# Tuning a minibinder against a bacterial tetraphosphatase

The target was the symmetrical bis(5'-nucleosyl)-tetraphosphatase of *Halalkalibacterium halodurans*.

Target sequence: MNRGKALQLVKPHLTEHRYQHTIGVMETAIDLAKLYGADQQKAELAAIFHDYAKFRDKNEMRTLIREKLSQQDILFYGDELLHAPCGAYYVREEVGIEDEDVLQAIRFHTTGRPNMSLLEKIIFLADYIEPNRQFPGVEKVRTQAKTDLNGAIISSLVNTITFLLKKNQPIYPDTLATYNQLLLEQK

Starting binder: MKRRYSERELAAMAAELQFLIAQGEFDRARKVFAQMIRLSNGRAARAILRSFRRYGLPPGPSLASDPEIRKELRRLYEDFEDMLDDFDGRGLY

Predicted structure:
Amino acid sequence: MNRGKALQLVKPHLTEHRYQHTIGVMETAIDLAKLYGADQQKAELAAIFHDYAKFRDKNEMRTLIREKLSQQDILFYGDELLHAPCGAYYVREEVGIEDEDVLQAIRFHTTGRPNMSLLEKIIFLADYIEPNRQFPGVEKVRTQAKTDLNGAIISSLVNTITFLLKKNQPIYPDTLATYNQLLLEQK
Amino acid sequence: MKRRYSERELAAMAAELQFLIAQGEFDRARKVFAQMIRLSNGRAARAILRSFRRYGLPPGPSLASDPEIRKELRRLYEDFEDMLDDFDGRGLY
């Protein structure tokens, strides 16, 4: 599937703002894949489709998770986490992408997980640092990303976990486990 | 960063936003809304969205009767909410 077709397929599911974010993630993921030696075509596809379910009906997604997906505990951690696992399902079923590397990068792009593949790390980080992001601290992470993939991911997780703590919001267990694993690996 | 706009100036931006939406100038409306977020630290943008939810969506009934215009308006308001979510840090997760 070429870029033009993939973008045509995703665009009806996104708002204009989210589509521009998707373009930013795609370009960033390709650059990171070149830099860190990942499959560029897989990075492109995973980036284009990562938000495929972003605006899908929340009740439909909750039903899907309860009835067909293994990651059912995610339902207790906020509606912002639904679109990643549901998106991987819809991309396989509706778009016909069956590459497990691509689907797993979509599935875990919001929460991360322990033992992320290189592709999963690239999509996770690209979503955080793409050029349209304007939140505090993002420039430091962009700079780290040029030389230290895991360090940049750790920095993004510090920012995300700190935000959740300040808002008294629960932290999905895999997110914390990812942070701990990457931090302990730096020893 | 110091505050650059008074309450009167933010109200003028809100009026400009509503005017642009009524004229179908949706790309310009997106730019003004993004500016309202930055200049008011989100406060004016949240206030105008709350008003839209309470009193209905501009433009007036004649433009809202066109199905394509209703679709574009829905996309515009989804964009506004998404922009605020990103600003609030909800896009971090």

All structures and effects described here came from computational predictions of the interface, not from measurements.

## The binder's fifth helix and tail

The variant D79Q/Y93F was predicted to bind far more weakly than the starting design, which remained the template. Binder Asp79 had hydrogen-bonded to target Thr15 and the His17 backbone, while binder Tyr93 lay against target Leu81 and Leu164 and hydrogen-bonded to Thr175 and the Tyr172 backbone. Phenylalanine lacks tyrosine's hydroxyl and glutamine is longer than aspartate, but the variant could not be placed reliably, and either change may have been responsible.

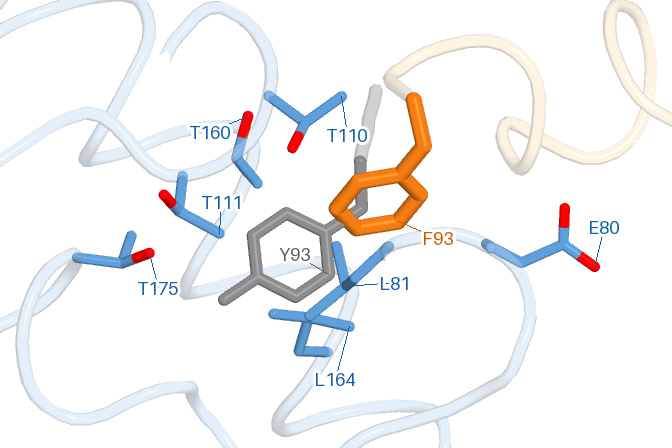
Y93F, with the old side chain in gray, the new one in orange, and target residues including Leu81, Leu164 and Thr175 in blue. Here and below, any dashes link polar atoms that lie close in one sampled model; the description keeps to bonds found in a majority of the models.

G91S was predicted to be helpful and entered the template. Binder Gly91 had hydrogen-bonded to target Arg133 through its backbone, and serine kept a bond to that residue. Elsewhere, binder Asp82 gained a hydrogen bond to target Thr15, and binder Leu92 left target Thr160. Serine is less flexible than glycine and may have steadied the tail.

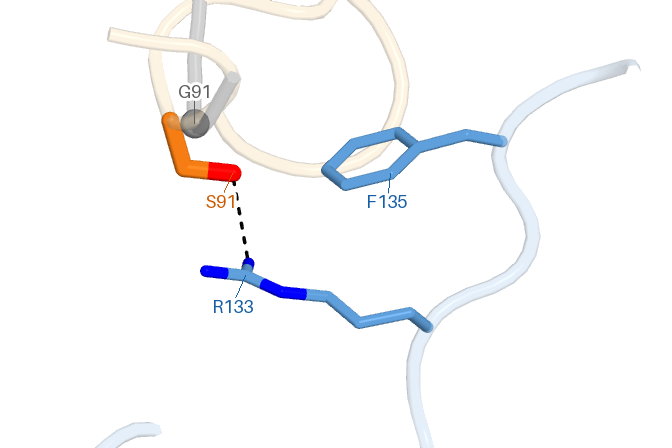
G91S beside target Arg133 and Phe135.

With R30G/M83I, predicted binding became far weaker. Binder Arg30 had rested against target Glu16, and binder Met83 against target His17. No dependable model of the new complex emerged, so the contacts could not explain the loss or assign it to either change.

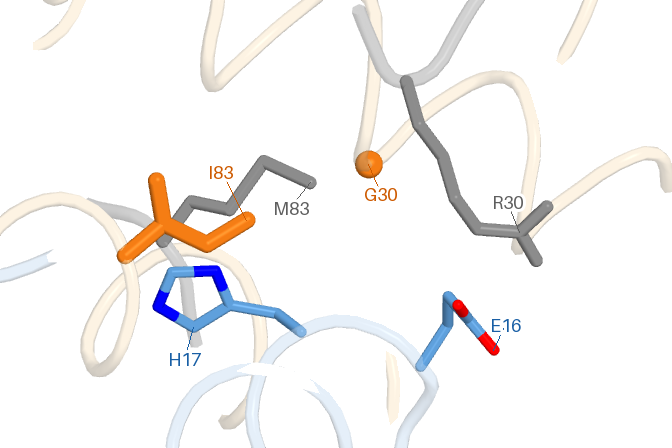
M83I and R30G with target Glu16 and His17.

R30G/R75W/L84M was predicted to be harmless but no improvement, and was not kept. Binder Arg75 had only grazed the target, whereas the broad tryptophan ring lay against target His13, Leu14, Thr15 and Phe55. Binder Gly30 lost touch with target Glu16, binder Met84 made no lasting contact, and binder Asp82 lost its bond to target Thr15. Gains and losses may have cancelled.

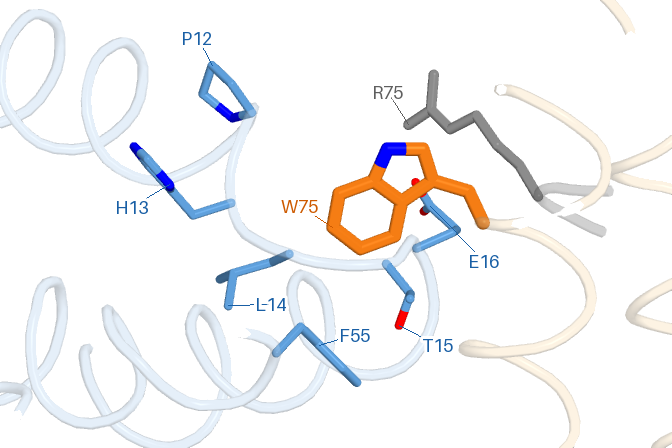
R75W with target Pro12 through Glu16 and Phe55.

D79N/M83I was predicted to bind slightly more tightly and became the template. Binder Asn79 gave up the hydrogen bond to target Thr15 but kept those to the backbone of Glu16 and His17. Binder Ile83 met target His17 as methionine had. A neutral amide may sit more comfortably than a carboxylate beside the target's acidic Glu16, although this pair did not separate the two changes.

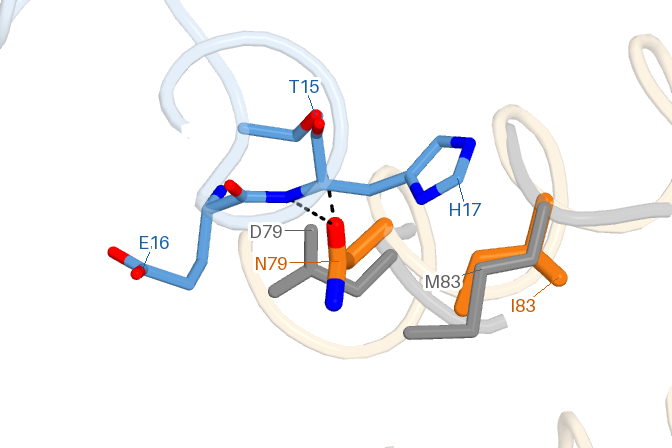
D79N and M83I beside target Thr15, Glu16 and His17.

The tail changes S91M/Y93W were predicted to be harmful. Binder Met91 traded serine's bond to target Arg133 for packing against Glu80, Leu81 and Leu164. Binder Trp93 lost tyrosine's bonds to target Tyr172 and Thr175 and lay against Glu80, Leu81, His83 and Thr110, with its backbone finding new hydrogen bonds. The larger side chains seemed to force a less favorable arrangement of the tail.

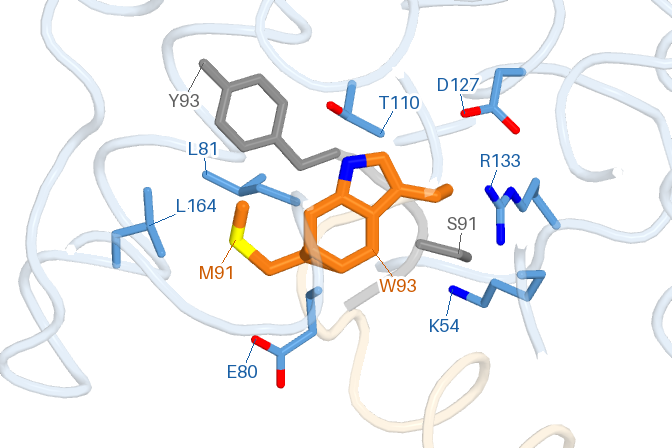
Y93W and S91M near target Glu80, Leu81, Thr110 and Arg133, with the old binder laid onto the new pose.

Weaker binding was predicted for R30A/I48E/N79D. Binder Ala30 no longer reached target Glu16, and binder position 48 made no lasting contact before or after. Binder Asp79 regained the bond to target Thr15 but lost those to the target backbone. The whole binder shifted, and its Asp82 lost contacts with target Thr15, His17 and Phe55, which may account for the decline.

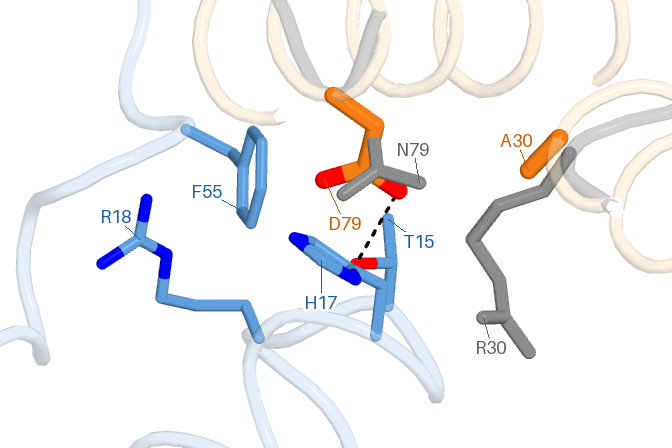
N79D and R30A near target Thr15, His17, Arg18 and Phe55, with the old binder laid onto the new pose.

## Around target Thr15 and the rim of the interface

R53K/P59V/E78L was predicted to bind more tightly, and all three changes were carried forward. Binder positions 53 and 59 had no stable contact with the target, and binder Leu78 only brushed target Thr15, as glutamate had. The contacts did not explain the gain, though an effect on the binder's own fold or charge was possible.

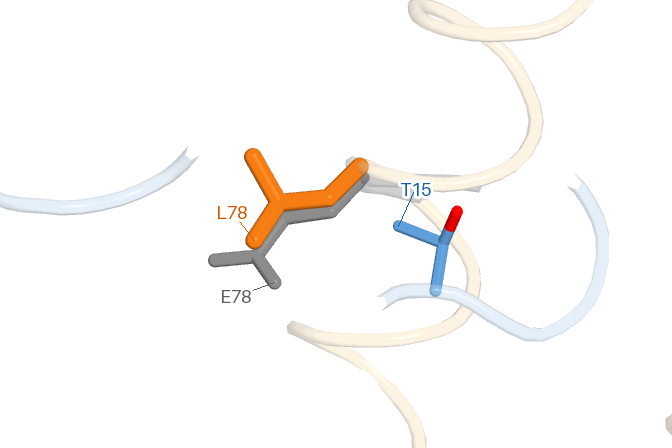
E78L beside target Thr15.

The pair N79L/R90Y was predicted to be very harmful. Binder Leu79 touched target Thr15 and His17, but asparagine's hydrogen bonds to the target backbone were gone, as were those from binder Arg75. Binder Tyr90 settled against target Phe163, which arginine had hardly reached. The added nonpolar contact apparently could not replace the lost polar bonds.

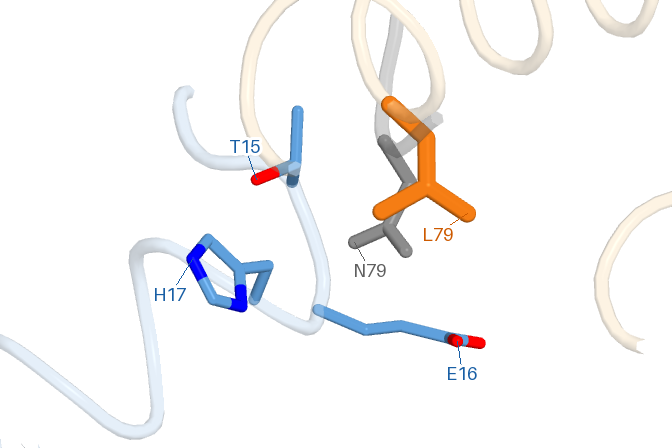
N79L with target Thr15, Glu16 and His17.

D27S/R75W left predicted binding about the same, and the template stood. Binder Trp75 exchanged arginine's hydrogen bonds to the backbone of target Pro12 and Leu14 for packing across His13, Leu14, Thr15 and Phe55, perhaps an even trade. Binder position 27 had no steady partner either way, while binder Asp85 came close to the like-charged target Glu80.

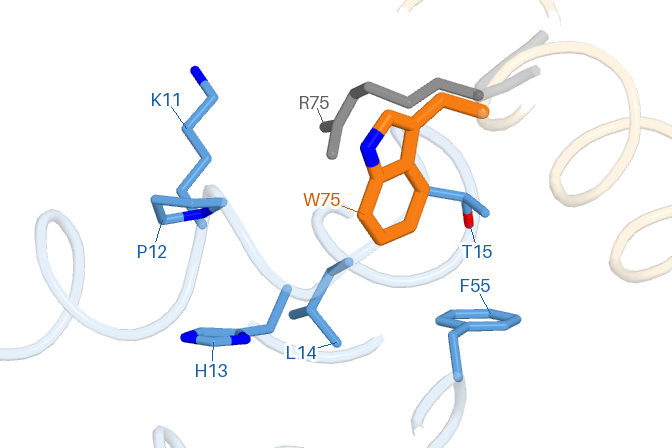
R75W with target Lys11 through Thr15 and Phe55.

Q23E/A64R was predicted to be harmless, with no gain, and was set aside. Neither binder position engaged the target before or after. A salt bridge appeared between binder Arg75 and target Glu16, a reminder that a new contact in a model need not improve the outcome.

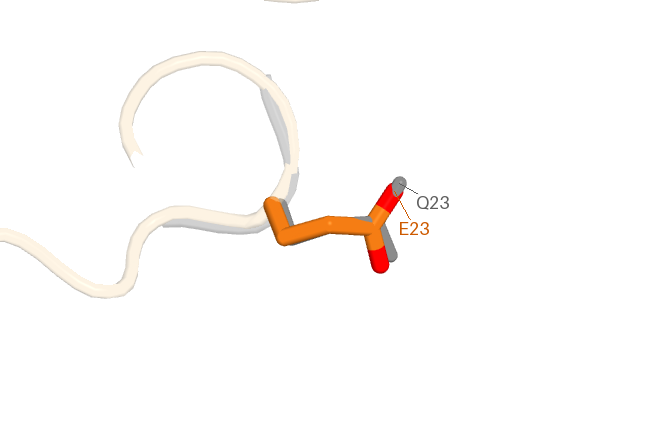
Q23E, with no target residue near enough to be drawn.

R30A/I48E/I83M made little difference to predicted binding and was not adopted. Binder Ala30 lost contact with target Glu16, binder Glu48 found no partner, and binder Met83 took over isoleucine's contact with target His17. Because R30A and I48E were tolerated here, N79D became the likelier cause of the earlier loss with R30A/I48E/N79D, although the template had changed in between.

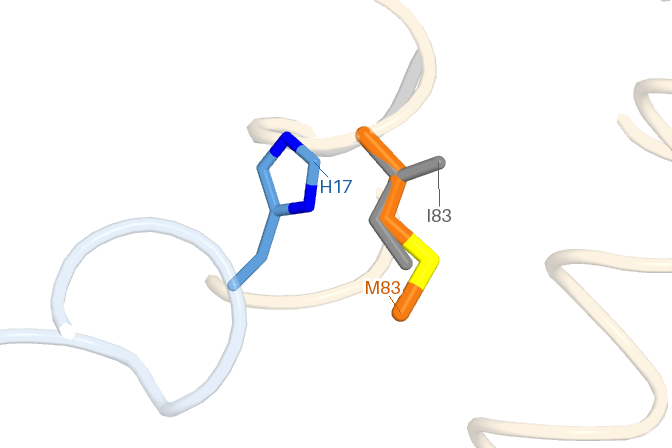
I83M beside target His17.

Restoring two starting residues with N79D/I83M was predicted to be harmful. Binder Asp79 kept the backbone bonds and added one to target Thr15, but also pressed against target Glu16. Binder Met83 still met target His17, while binder Asp86 lost its salt bridge to target Arg133. Since methionine had just been tolerated, the negative charge at position 79 was the more plausible liability.

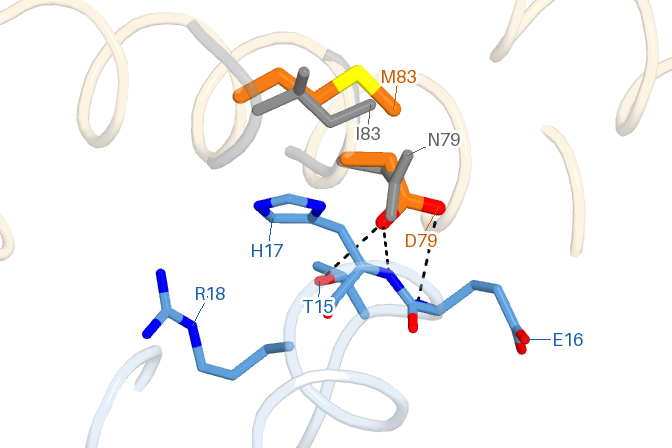
N79D and I83M with target Thr15 through Arg18.

## Facing target Arg133 and Arg18

L78T/S91F was predicted to bind about as tightly as the template and was not retained. Binder Thr78 packed against target Thr15 and Phe55, where leucine had made only glancing contact. Binder Phe91 replaced serine's hydrogen bond with packing against target Arg133 and Phe135. These gains may have been offset by the bonds to the target backbone that binder Arg75 and Asn79 lost.

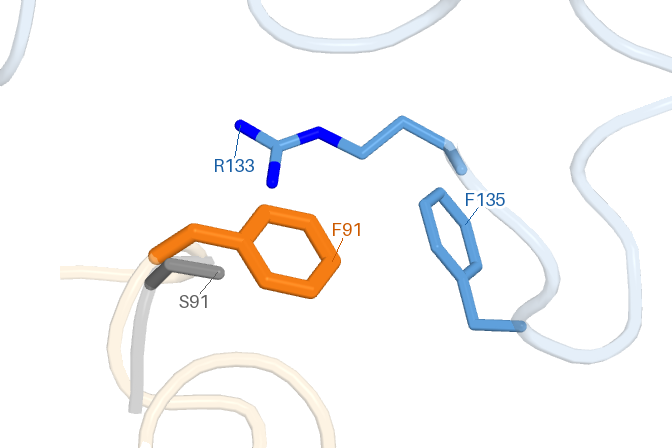
S91F beside target Arg133 and Phe135.

The single change D82H was predicted to be very harmful. Binder Asp82 had formed a salt bridge with target Arg18, hydrogen-bonded to Thr15 and the Arg18 backbone, and touched His17 and Phe55. With histidine, the binder had no convincing placement. A bulkier, mostly neutral ring probably could not stand in for a compact carboxylate at this site.

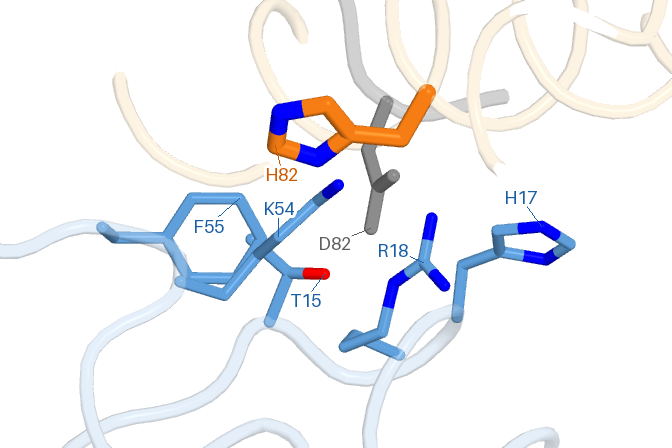
D82H among target Thr15, His17, Arg18, Lys54 and Phe55.

D82N/G89I was predicted to bind far more weakly, and its position on the target was uncertain. Asparagine preserves aspartate's size but removes its charge, suggesting that binder position 82 needed the salt bridge to target Arg18. However, binder Gly89, which had only skimmed target Phe163, changed too, and a branched residue there could have strained the tail.

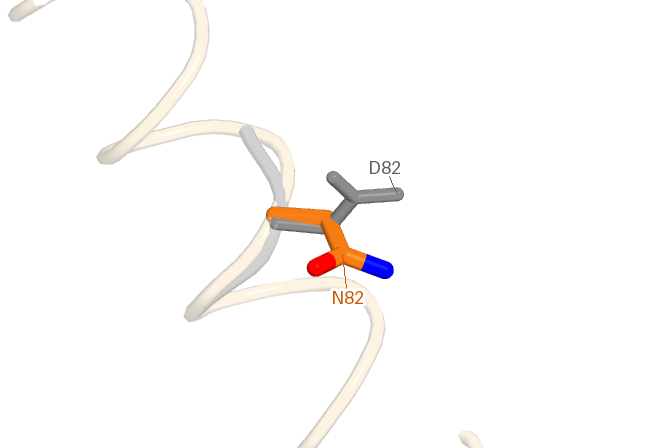
D82N, with the old binder laid onto the new pose and no target residue near enough to be drawn.

## Along target His13 to His17

On its own, R30Y was predicted to weaken binding. Binder Tyr30 lay against target His17 instead of Glu16, and binder Asn79 lost its bond to the target's Glu16 backbone. Alanine at position 30 had been tolerated in one combination that lost the same bond, so the ring may have been more troublesome than the absence of arginine.

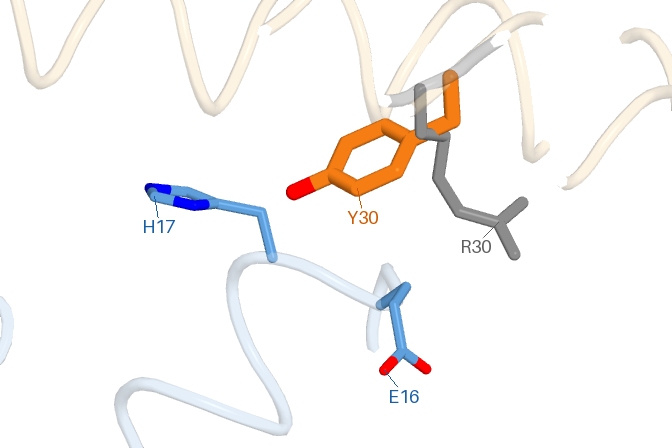
R30Y beside target Glu16 and His17.

For L10I/N79D, the prediction was much weaker binding. Binder position 10 made no lasting target contact with either side chain. Binder Asp79 kept the backbone bonds and gained one to target Thr15, but binder Asp82 lost its own bond to Thr15 and its contact with target Phe55. Aspartate at 79 may have disturbed this important neighbor, though an effect of L10I on the fold could not be excluded.

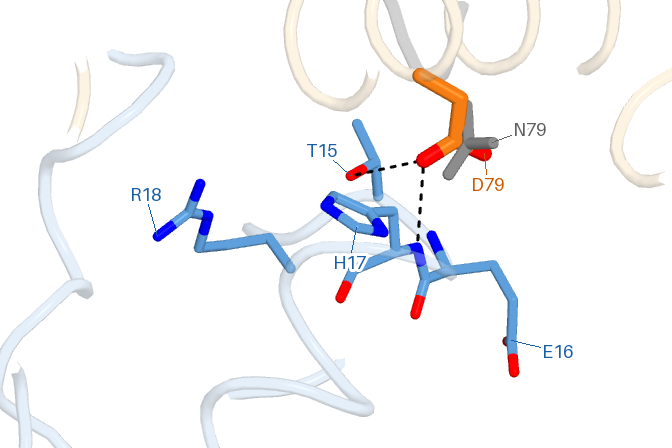
N79D with target Thr15 through Arg18.

R30G/R75W was predicted to be slightly helpful and was kept. Binder Trp75 gave up arginine's bonds to the target backbone and covered target His13, Leu14, Thr15 and Phe55. Binder Gly30 lost contact with target Glu16, which now lay near the like-charged binder Asp27. The ring's packing may have narrowly outweighed these costs, but neither change was tested alone, and earlier variants with Trp75 had been neutral.

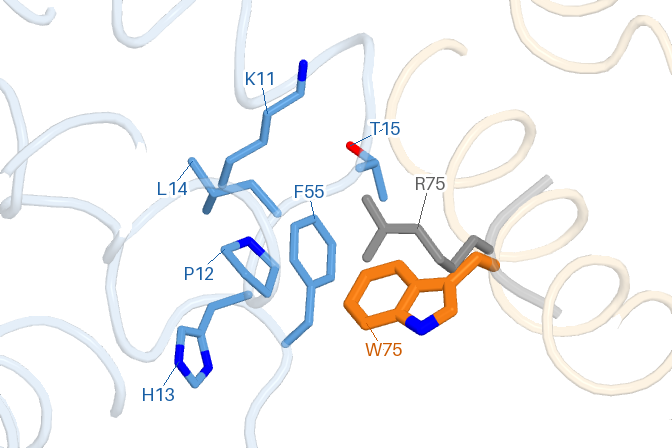
R75W against target Lys11 through Thr15 and Phe55.

## The whole interface

That variant was the best overall. It carried R30G/R53K/P59V/R75W/E78L/D79N/M83I/G91S and was predicted to bind far more tightly than the starting design, with a confidently modelled interface.

Final binder: MKRRYSERELAAMAAELQFLIAQGEFDRAGKVFAQMIRLSNGRAARAILRSFKRYGLPVGPSLASDPEIRKELRWLYLNFEDILDDFDGRSLY

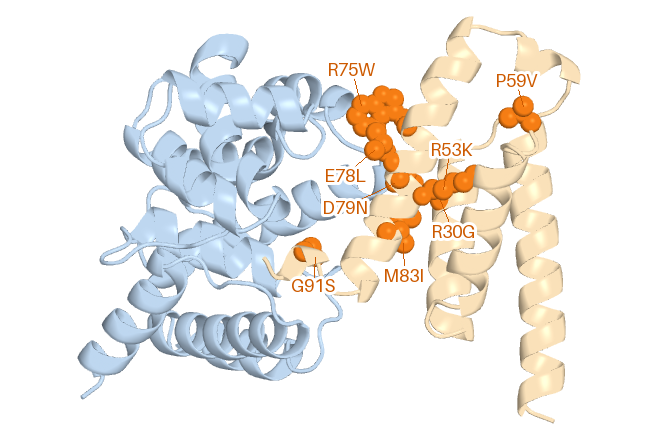
The final complex, with the target in pale blue, the binder in pale orange, and side chains that differ from the start as orange spheres.

The predictions favored a binder that met the target's arginines with short acidic side chains. Binder Asp82, facing target Arg18, had the clearest support. Binder Asp86 bridged target Arg18 and Arg133 but was never varied. At binder position 79, beside target Glu16, the preference appeared to be for a small neutral amide able to bond to the backbone, since every variant introducing aspartate, glutamine or leucine there fared worse, always alongside other changes. Binder position 83 accepted isoleucine or methionine against target His17, and position 75 accepted arginine or tryptophan.

In the binder's tail, the predictions favored serine over glycine at 91, next to target Arg133. The best design also retained binder Leu92 against target Tyr128, Phe135 and Phe163, and binder Tyr93, which combined packing with hydrogen bonds to target Thr175 and the Tyr172 backbone.

The predictions argued against replacing binder Asp82, placing an acid at 79 or a tyrosine at 30, and, less certainly, replacing Tyr93. Such preferences depended on context: R30G and M83I were predicted to be very harmful together on an early template, yet both belonged to the best design.